The target, a bacterial DUF2442 domain-containing protein, has the sequence: MYWDVKSVKPLPDFRIYVEIEDGRKGIFDLNPFLDHGVFRELRDVHYFNRVGILFGAITWPNEQDIAPETLLSGMTPVESTASNRVGNGF

The starting binder, a nanobody, has the sequence: DVQLVESGGGLVQPGGSLRLSCAASGFTSSIRYMGWFRQAPGKEREFIGGIRLSDDRLYYAVSVKGRFTISRDNSKNTLYLQMNSLRPEDTAVYYCAAIRRLDGSVNLLSVYWGQGTLVTVSS

This is the structural model for those sequences.
Amino acid sequence: MYWDVKSVKPLPDFRIYVEIEDGRKGIFDLNPFLDHGVFRELRDVHYFNRVGILFGAITWPNEQDIAPETLLSGMTPVESTASNRVGNGF
Amino acid sequence: DVQLVESGGGLVQPGGSLRLSCAASGFTSSIRYMGWFRQAPGKEREFIGGIRLSDDRLYYAVSVKGRFTISRDNSKNTLYLQMNSLRPEDTAVYYCAAIRRLDGSVNLLSVYWGQGTLVTVSS
Repeated sequence: MYWDVKSVKPLPDFRIYVEIEDGRKGIFDLNPFLDHGVFRELRDVHYFNRVGILFGAITWPNEQDIAPETLLSGMTPVESTASNRVGNGF
Repeated sequence: DVQLVESGGGLVQPGGSLRLSCAASGFTSSIRYMGWFRQAPGKEREFIGGIRLSDDRLYYAVSVKGRFTISRDNSKNTLYLQMNSLRPEDTAVYYCAAIRRLDGSVNLLSVYWGQGTLVTVSS
């Protein structure tokens, strides 16, 4: 089972910011994959920044694909600003 | 072998409509999607829209949402692209595609392409 990606934005240092259709948000680090066969092309920052979504999954124009299970298991959750305000107790 | 045969292309006036068909055969269980792409001269191939085969969920590019409609016939062997309100900018070769996605890890998508059908929108 997997969840469709709602949005993606490229970040510095070969990371992507991802929002899932169910509202989860996170950062996925592509660095572990940059020596992995077809993902070597992503080392070009101009090409990396062309990340998009095809059929609800992260893709690049030359068809590099992150399986939804890999994305979900590997992304680091990003807490919301509202959560920070509620939990603010020094 | 995956085979995809497009038909229905032709010359149409601006504001007109066309319906493209894609007859498909030879699918394996790893074929998860069918879709339509187009390529205008000198441009990269552009995703138009498609369908997830497991549940018929539809996907559309923003550029065509509201003008183009994707459907399948009852036998599920034919994918349709209904194109309405056509503009000269829609002139392109339209390709049917079948998309294989492997479970797990990072991969290259395997895309099986038809030969394409030319759509020309001109007065």

The site combines an exposed hydrophobic pair, Leu54 and Phe55, the nearby acidic Asp4, and a strand bearing Glu63 and Asp65 beside a nonpolar patch of Phe33, Phe39 and Ile66. The binder's CDR2 faces target Asp4, while CDR3 pairs with the strand through backbone hydrogen bonds. Numbering is sequential along each chain and follows no antibody scheme. All structures and binding effects here are inferred by computation rather than observed. Each variant is compared with the parent sequence, the best design up to that point.

The first variant, R101I+V106L, alters a CDR3 arginine that forms a salt bridge with target Asp65 and a valine resting on the nonpolar patch. This mutant is predicted to bind less avidly than the parent sequence. No reliable pose emerges; the lost charge pairing is a plausible cause, though neither swap is isolated.

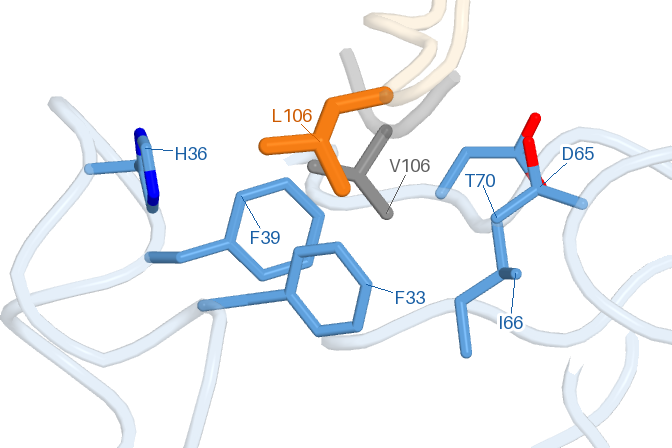
V106L is shown amid target Phe33, Phe39 and Ile66, with the old side chain gray, the new one orange and target residues blue. Throughout, dashed lines are the polar contacts of just the one model drawn; the text goes by what most predictions agree on, which may be fewer bonds.

Y59L+N107F replaces a CDR2 tyrosine that hydrogen-bonds to target Asp4 and lies against Phe55, and a CDR3 asparagine whose backbone pairs with target Asp65. After these swaps, predicted affinity is much lower. The complex cannot be modelled with confidence, but leucine has neither the hydroxyl nor the ring of tyrosine, which may matter.

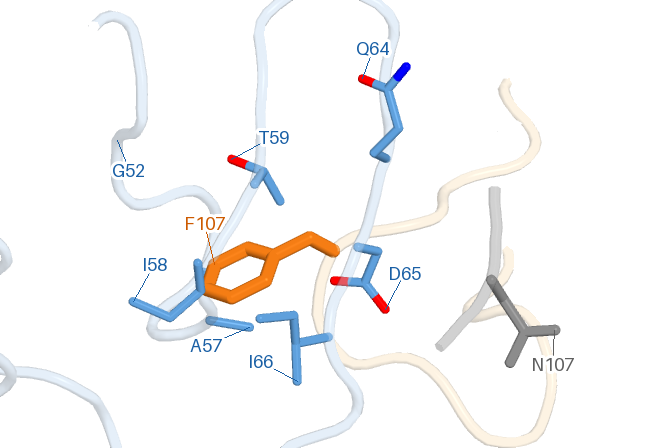
N107F is overlaid on the parent pose near target Thr59, Gln64 and Asp65.

In G50L+D103R, the CDR2 glycine only grazes target Phe55, and the CDR3 aspartate has no persistent partner. With both swaps in place, computed binding falls sharply. The pose becomes uncertain, and the original contacts do not explain why, although leucine may not fit where glycine sat.

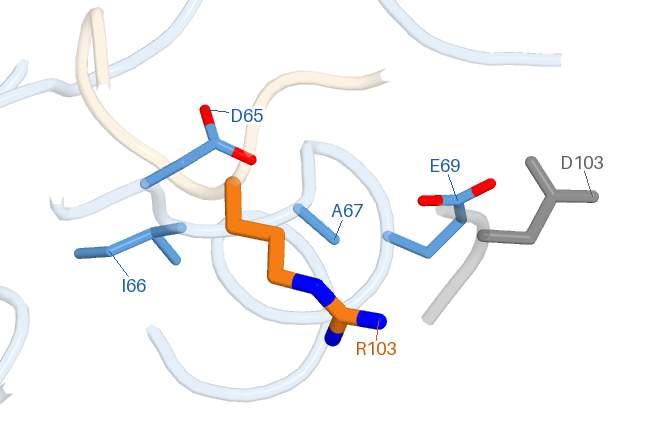
D103R is overlaid on the parent pose near target Ala67 and Glu69.

I99L+V111I changes CDR3 residues that touch target Phe55 and Glu63, respectively. Grafting the pair onto the parent sequence improves its predicted grip, and both swaps are carried forward. The old contacts persist, binder Leu99 and Phe37 now reach target Leu54, and binder Arg101 gains hydrogen bonds to the backbone of target Leu54 and Phe55. The reshaped side chains probably seat the binder more snugly on this hydrophobic pair.

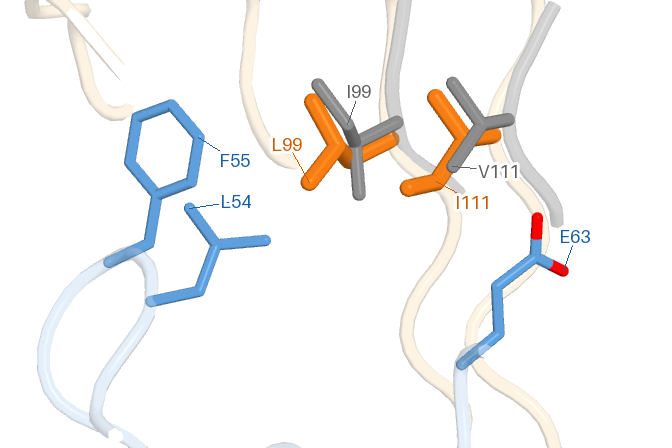
I99L+V111I is shown with target Leu54, Phe55 and Glu63.

L109Y+I111N replaces two aliphatic CDR3 residues lying against target Glu63, the leucine also touching Asp65. The mutant is expected to bind less avidly than the parent sequence. Binder Asn111 hydrogen-bonds to target Glu63, but position 109 loses its backbone bond to that residue, and the contacts just gained by binder Leu99 and Arg101 disappear. The new polar bond apparently cannot offset a less well seated loop.

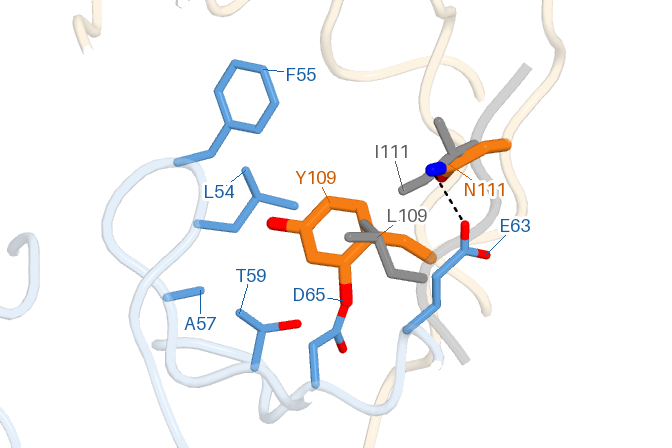
L109Y+I111N is shown beside target Thr59, Glu63 and Asp65.

Y59F+R101I removes the hydroxyl that bonds to target Asp4, along with the arginine linking target Asp65 to the backbone of Leu54 and Phe55. After these swaps, modelled affinity is far lower. No dependable structure results, but neither new side chain can make those polar bonds, a likely reason for the loss.

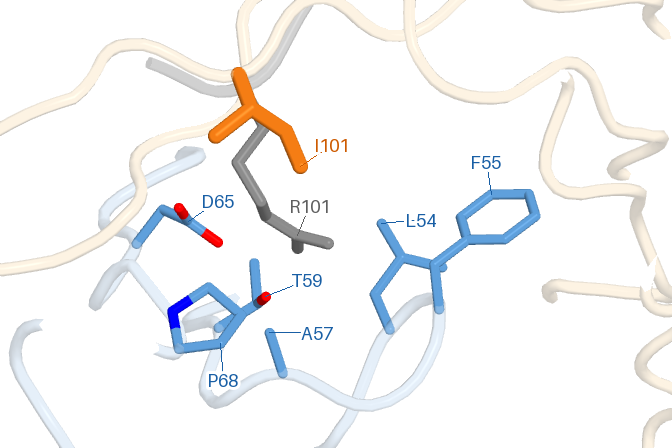
R101I is overlaid on the parent pose near target Leu54, Phe55 and Asp65.

V106I+L108K changes the valine on the target's nonpolar patch and a CDR3 leucine touching target Val38 and Glu63. With these in place, predicted binding rises, and the variant becomes the parent sequence. Binder Ile106 additionally reaches target Phe28, Lys108 keeps the leucine's partners, and the backbone of binder Gly104 bonds to target Glu69, although binder Leu109 loses its packing against target Glu63. Fuller coverage of the patch and a positive charge near an acidic strand could both contribute.

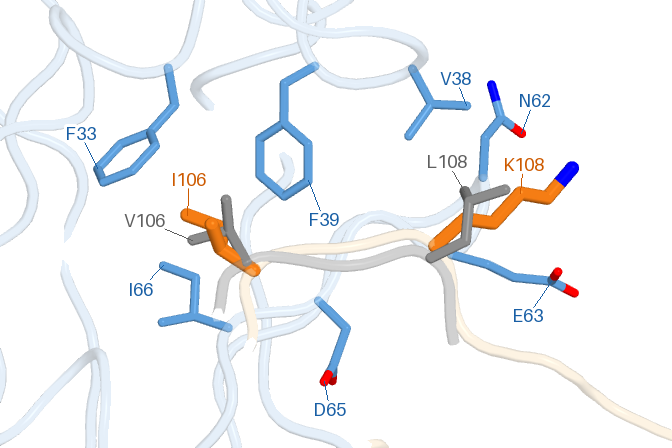
V106I+L108K is shown with target Phe33, Val38, Phe39, Glu63 and Ile66.

Y33L+Y59A removes the CDR1 and CDR2 tyrosines resting on target Phe55, the latter also bonded to Asp4. Introducing the pair greatly loosens the modelled grip. The binder can no longer be placed reliably, perhaps because both aromatic packing and a hydrogen bond are sacrificed.

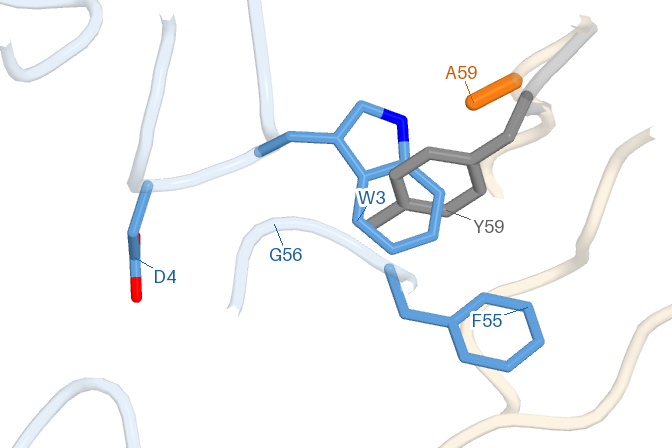
Y59A is shown near target Asp4 and Phe55.

Y59H+K108H puts histidine in place of that same CDR2 tyrosine and of the lysine against target Val38 and Glu63. The mutant is predicted to bind far less avidly than the parent sequence. Its contacts are unresolved, but histidine, shorter than either residue and mostly neutral, may imitate both poorly.

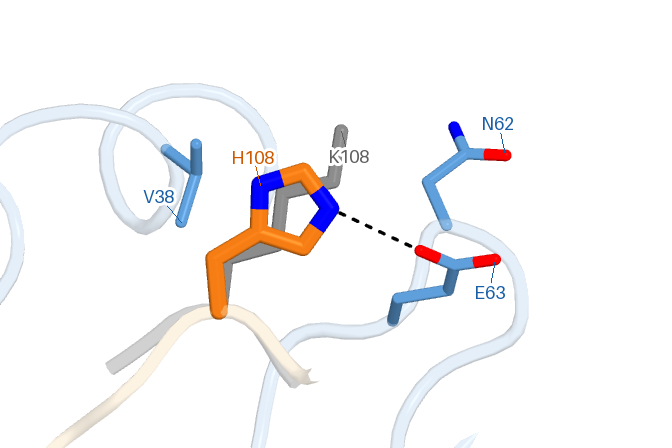
K108H is shown beside target Val38, Asn62 and Glu63.

S54G alters a CDR2 serine with no lasting target contact. After this swap, predicted affinity is higher, and the glycine is retained. It makes no steady contact either, although binder Arg101 now touches target Ala67. The benefit is presumably indirect, perhaps a more relaxed CDR2 turn.

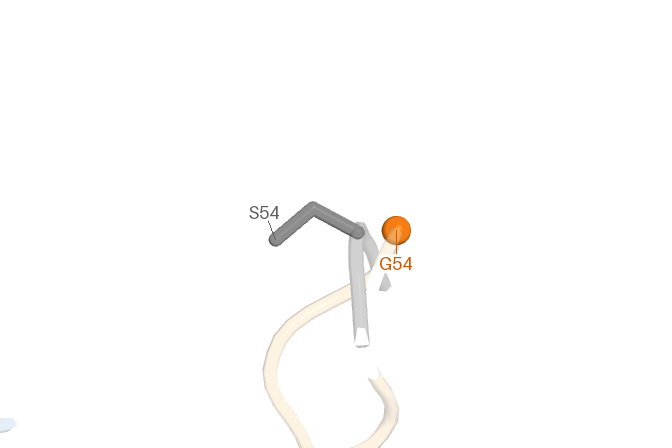
S54G is shown with no target residue close enough to draw.

I51V shortens a CDR2 residue that merely brushes target Phe55. With valine in place, computed binding stays about level, and the parent sequence is unchanged. The contact remains marginal, so the missing carbon probably does little at the interface.

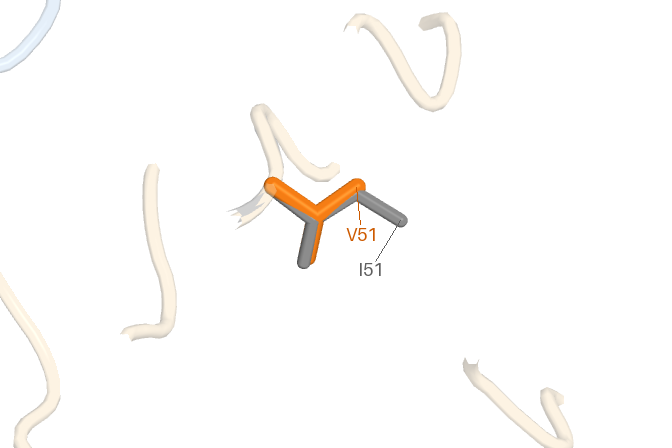
I51V is shown with no target residue within drawing range.

Y59V+G104H changes the tyrosine on target Asp4 and Phe55, and a CDR3 glycine whose backbone bonds to target Glu69 and Thr70. Grafting these onto the parent sequence markedly loosens its predicted grip. Binder Val59 holds no steady contact, while His104 leans on target Glu69 without the backbone bonds. Lost hydrogen bonding at both sites is the likely cost.

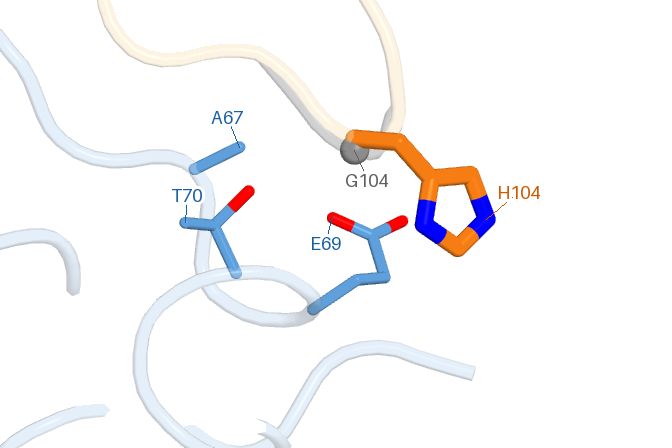
G104H is shown with target Ala67, Glu69 and Thr70.

D103E+S105I+L109I affects a CDR3 aspartate now close to target Glu69, a serine bonded to target Ala67 and Thr70, and the leucine on target Glu63 and Asp65. The mutant is expected to bind much less avidly. Binder Ile109 preserves its contacts and Glu103 disengages, while Ile105 trades its hydrogen bonds for packing against target Phe33 and Thr70. Neighbouring CDR3 contacts also shift, suggesting that a bulky, branched residue at 105 displaces the loop.

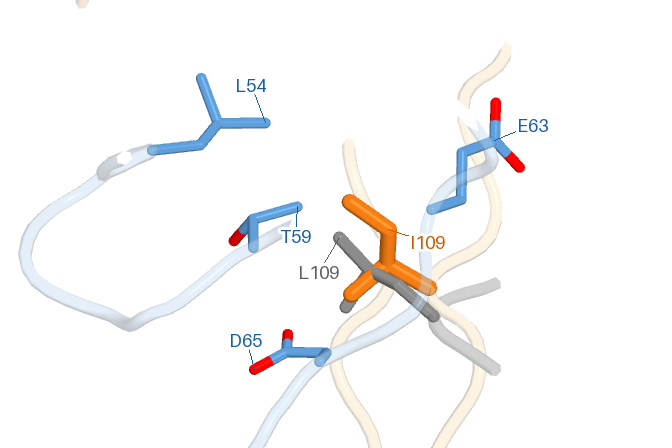
L109I is shown near target Leu54, Glu63 and Asp65.

Y59K+I111F replaces the tyrosine spanning target Asp4 and Phe55 and the isoleucine against target Glu63. After these swaps, computed affinity is far lower. No trustworthy pose is found; lysine's charge may be no substitute for the ring, or phenylalanine may crowd the strand.

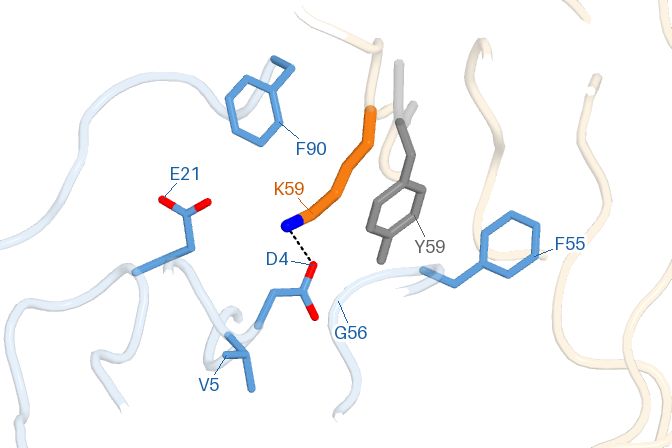
Y59K is shown near target Asp4, Glu21 and Phe55.

R101N+N107H alters two partners of target Asp65, one bound by a salt bridge and the other through its backbone. With both in place, predicted binding falls steeply. The geometry is uncertain, but a short, neutral asparagine probably cannot reproduce the arginine's reach from target Asp65 to Leu54 and Phe55.

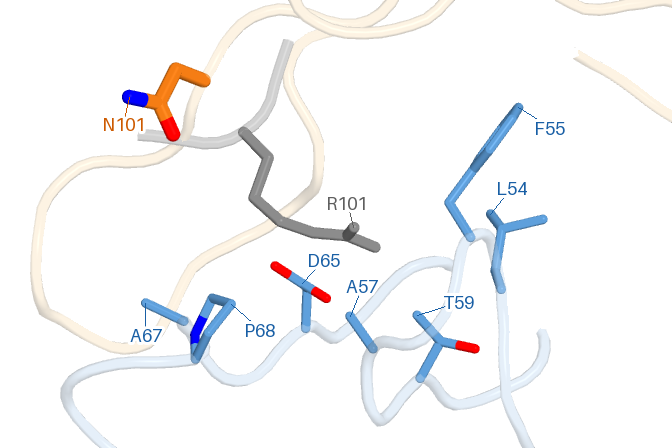
R101N is shown among target Leu54, Phe55, Ala57, Asp65 and Ala67.

G104S+I106T+K108L changes the glycine bonded to target Glu69 and Thr70, the isoleucine on the nonpolar patch, and the lysine against target Val38 and Glu63. Adding these swaps greatly weakens the modelled grip. Binder Ser104 loses the backbone bonds, Thr106 leaves the patch, and Leu108 retains only target Glu63. A polar threonine likely suits the phenylalanine-rich surface poorly, and the turn may need glycine's flexibility.

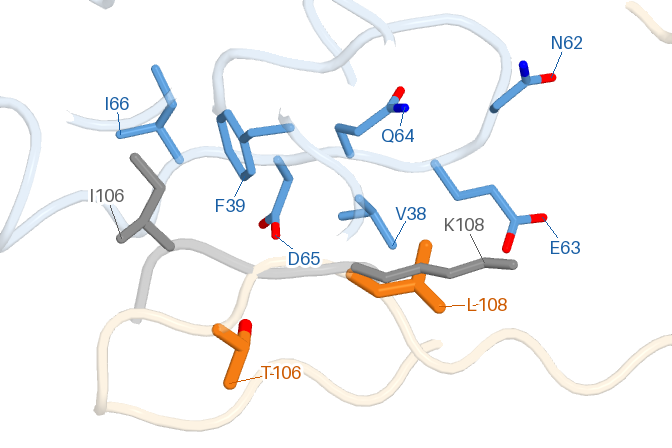
I106T+K108L is shown with target Val38, Phe39, Glu63 and Ile66.

I51V+D103E+I106L revisits the isoleucine skimming target Phe55, the aspartate beside target Glu69, and the isoleucine on the nonpolar patch. The mutant is predicted to bind more avidly than the parent sequence, and all three swaps are kept. Binder Val51 remains peripheral, Glu103 still faces a like charge, and Leu106 touches target Phe33, Phe39, Ile66 and Thr70 but no longer Phe28. These contacts do not explain the gain, though it suggests that the earlier losses involving binder Leu106 and Glu103 owed more to their companion swaps.

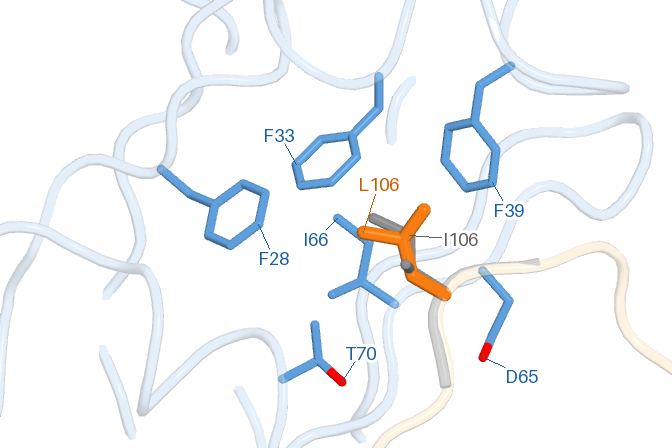
I106L is shown amid target Phe28, Phe33, Phe39 and Ile66.

R52D+D55F+Y59W changes three CDR2 residues: an arginine salt-bridged to target Asp4, an aspartate grazing target Met1, and the tyrosine on target Asp4 and Phe55. After these swaps, predicted affinity is much lower. The new phenylalanine meets target Met1 and the tryptophan keeps target Phe55, but both bonds to Asp4 vanish. Added bulk seemingly cannot compensate, particularly with an acid placed near an acid.

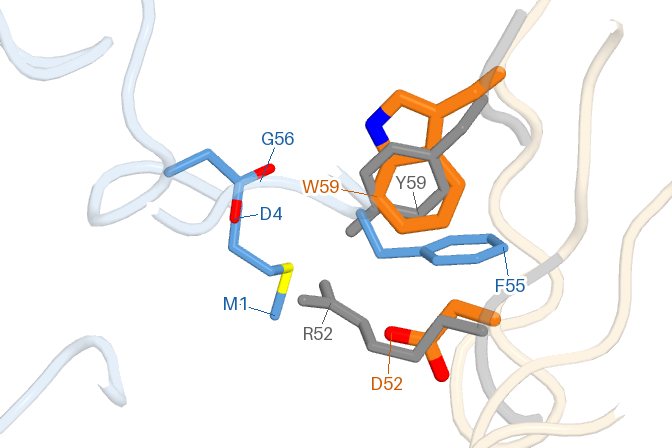
R52D+Y59W is shown with target Met1, Asp4 and Phe55.

Y33L+R57V replaces the CDR1 tyrosine on target Phe55 and the other CDR2 arginine paired with target Asp4. With these in place, computed binding drops sharply. Binder Leu33 still touches target Phe55, but Val57 only brushes target Met1, and binder Leu99 loses target Leu54. The missing salt bridge is a likely cause, although the lost ring may contribute.

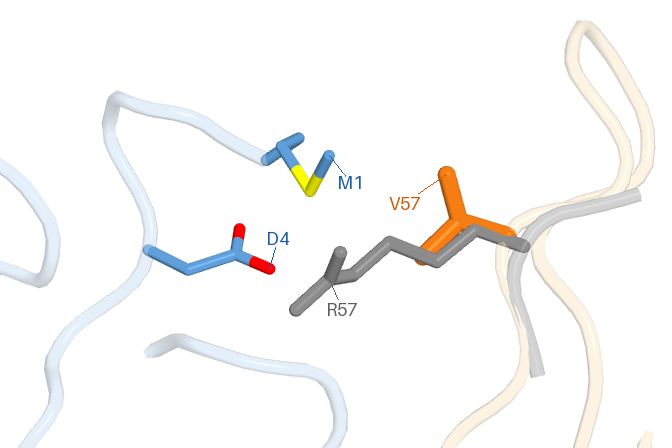
R57V is shown near target Met1 and Asp4.

The best design overall carries I51V+S54G+I99L+D103E+V106L+L108K+V111I and is predicted to bind far more strongly than the starting nanobody. Its sequence is: DVQLVESGGGLVQPGGSLRLSCAASGFTSSIRYMGWFRQAPGKEREFIGGVRLGDDRLYYAVSVKGRFTISRDNSKNTLYLQMNSLRPEDTAVYYCAALRRLEGSLNKLSIYWGQGTLVTVSS

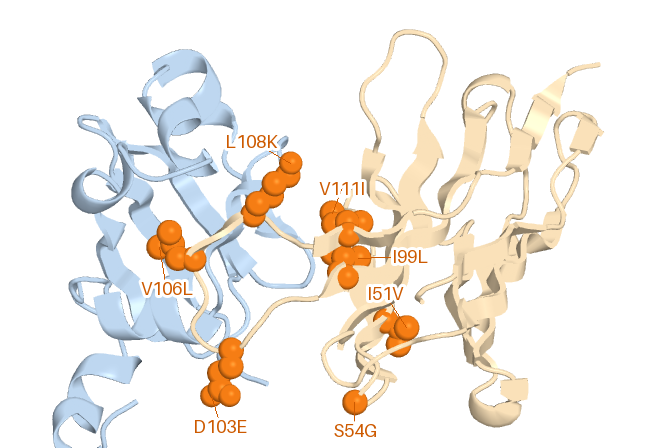
The whole final complex is shown with the target pale blue, the binder pale orange and side chains that differ from the start as orange spheres.

The predictions favor a binder that meets this target's acidic residues with positive charge and hydrogen-bond donors. Binder Arg52, Arg57 and Tyr59 converge on target Asp4, while binder Arg101 joins target Asp65 to the backbone of Leu54 and Phe55. Every variant lacking one of these binder residues fares worse, although each also carries other swaps. Around target Leu54 and Phe55, the favored surface is aromatic and aliphatic, formed by binder Tyr33, Tyr59 and Leu99 with framework Phe37 and Phe47.

Along CDR3, the models prefer small residues at 104 and 105, leucine or isoleucine at 106 for the nonpolar patch, and aliphatic side chains at 109 and 111, with backbone pairing intact at 105, 107 and 109. Lysine is accommodated at binder position 108, and glycine at 54 in CDR2 appears to help indirectly. The changes to avoid, on these predictions, are replacing binder Tyr59 even with another aromatic residue, removing or reversing the arginines' charge, enlarging 104 or 105, and making 106 polar.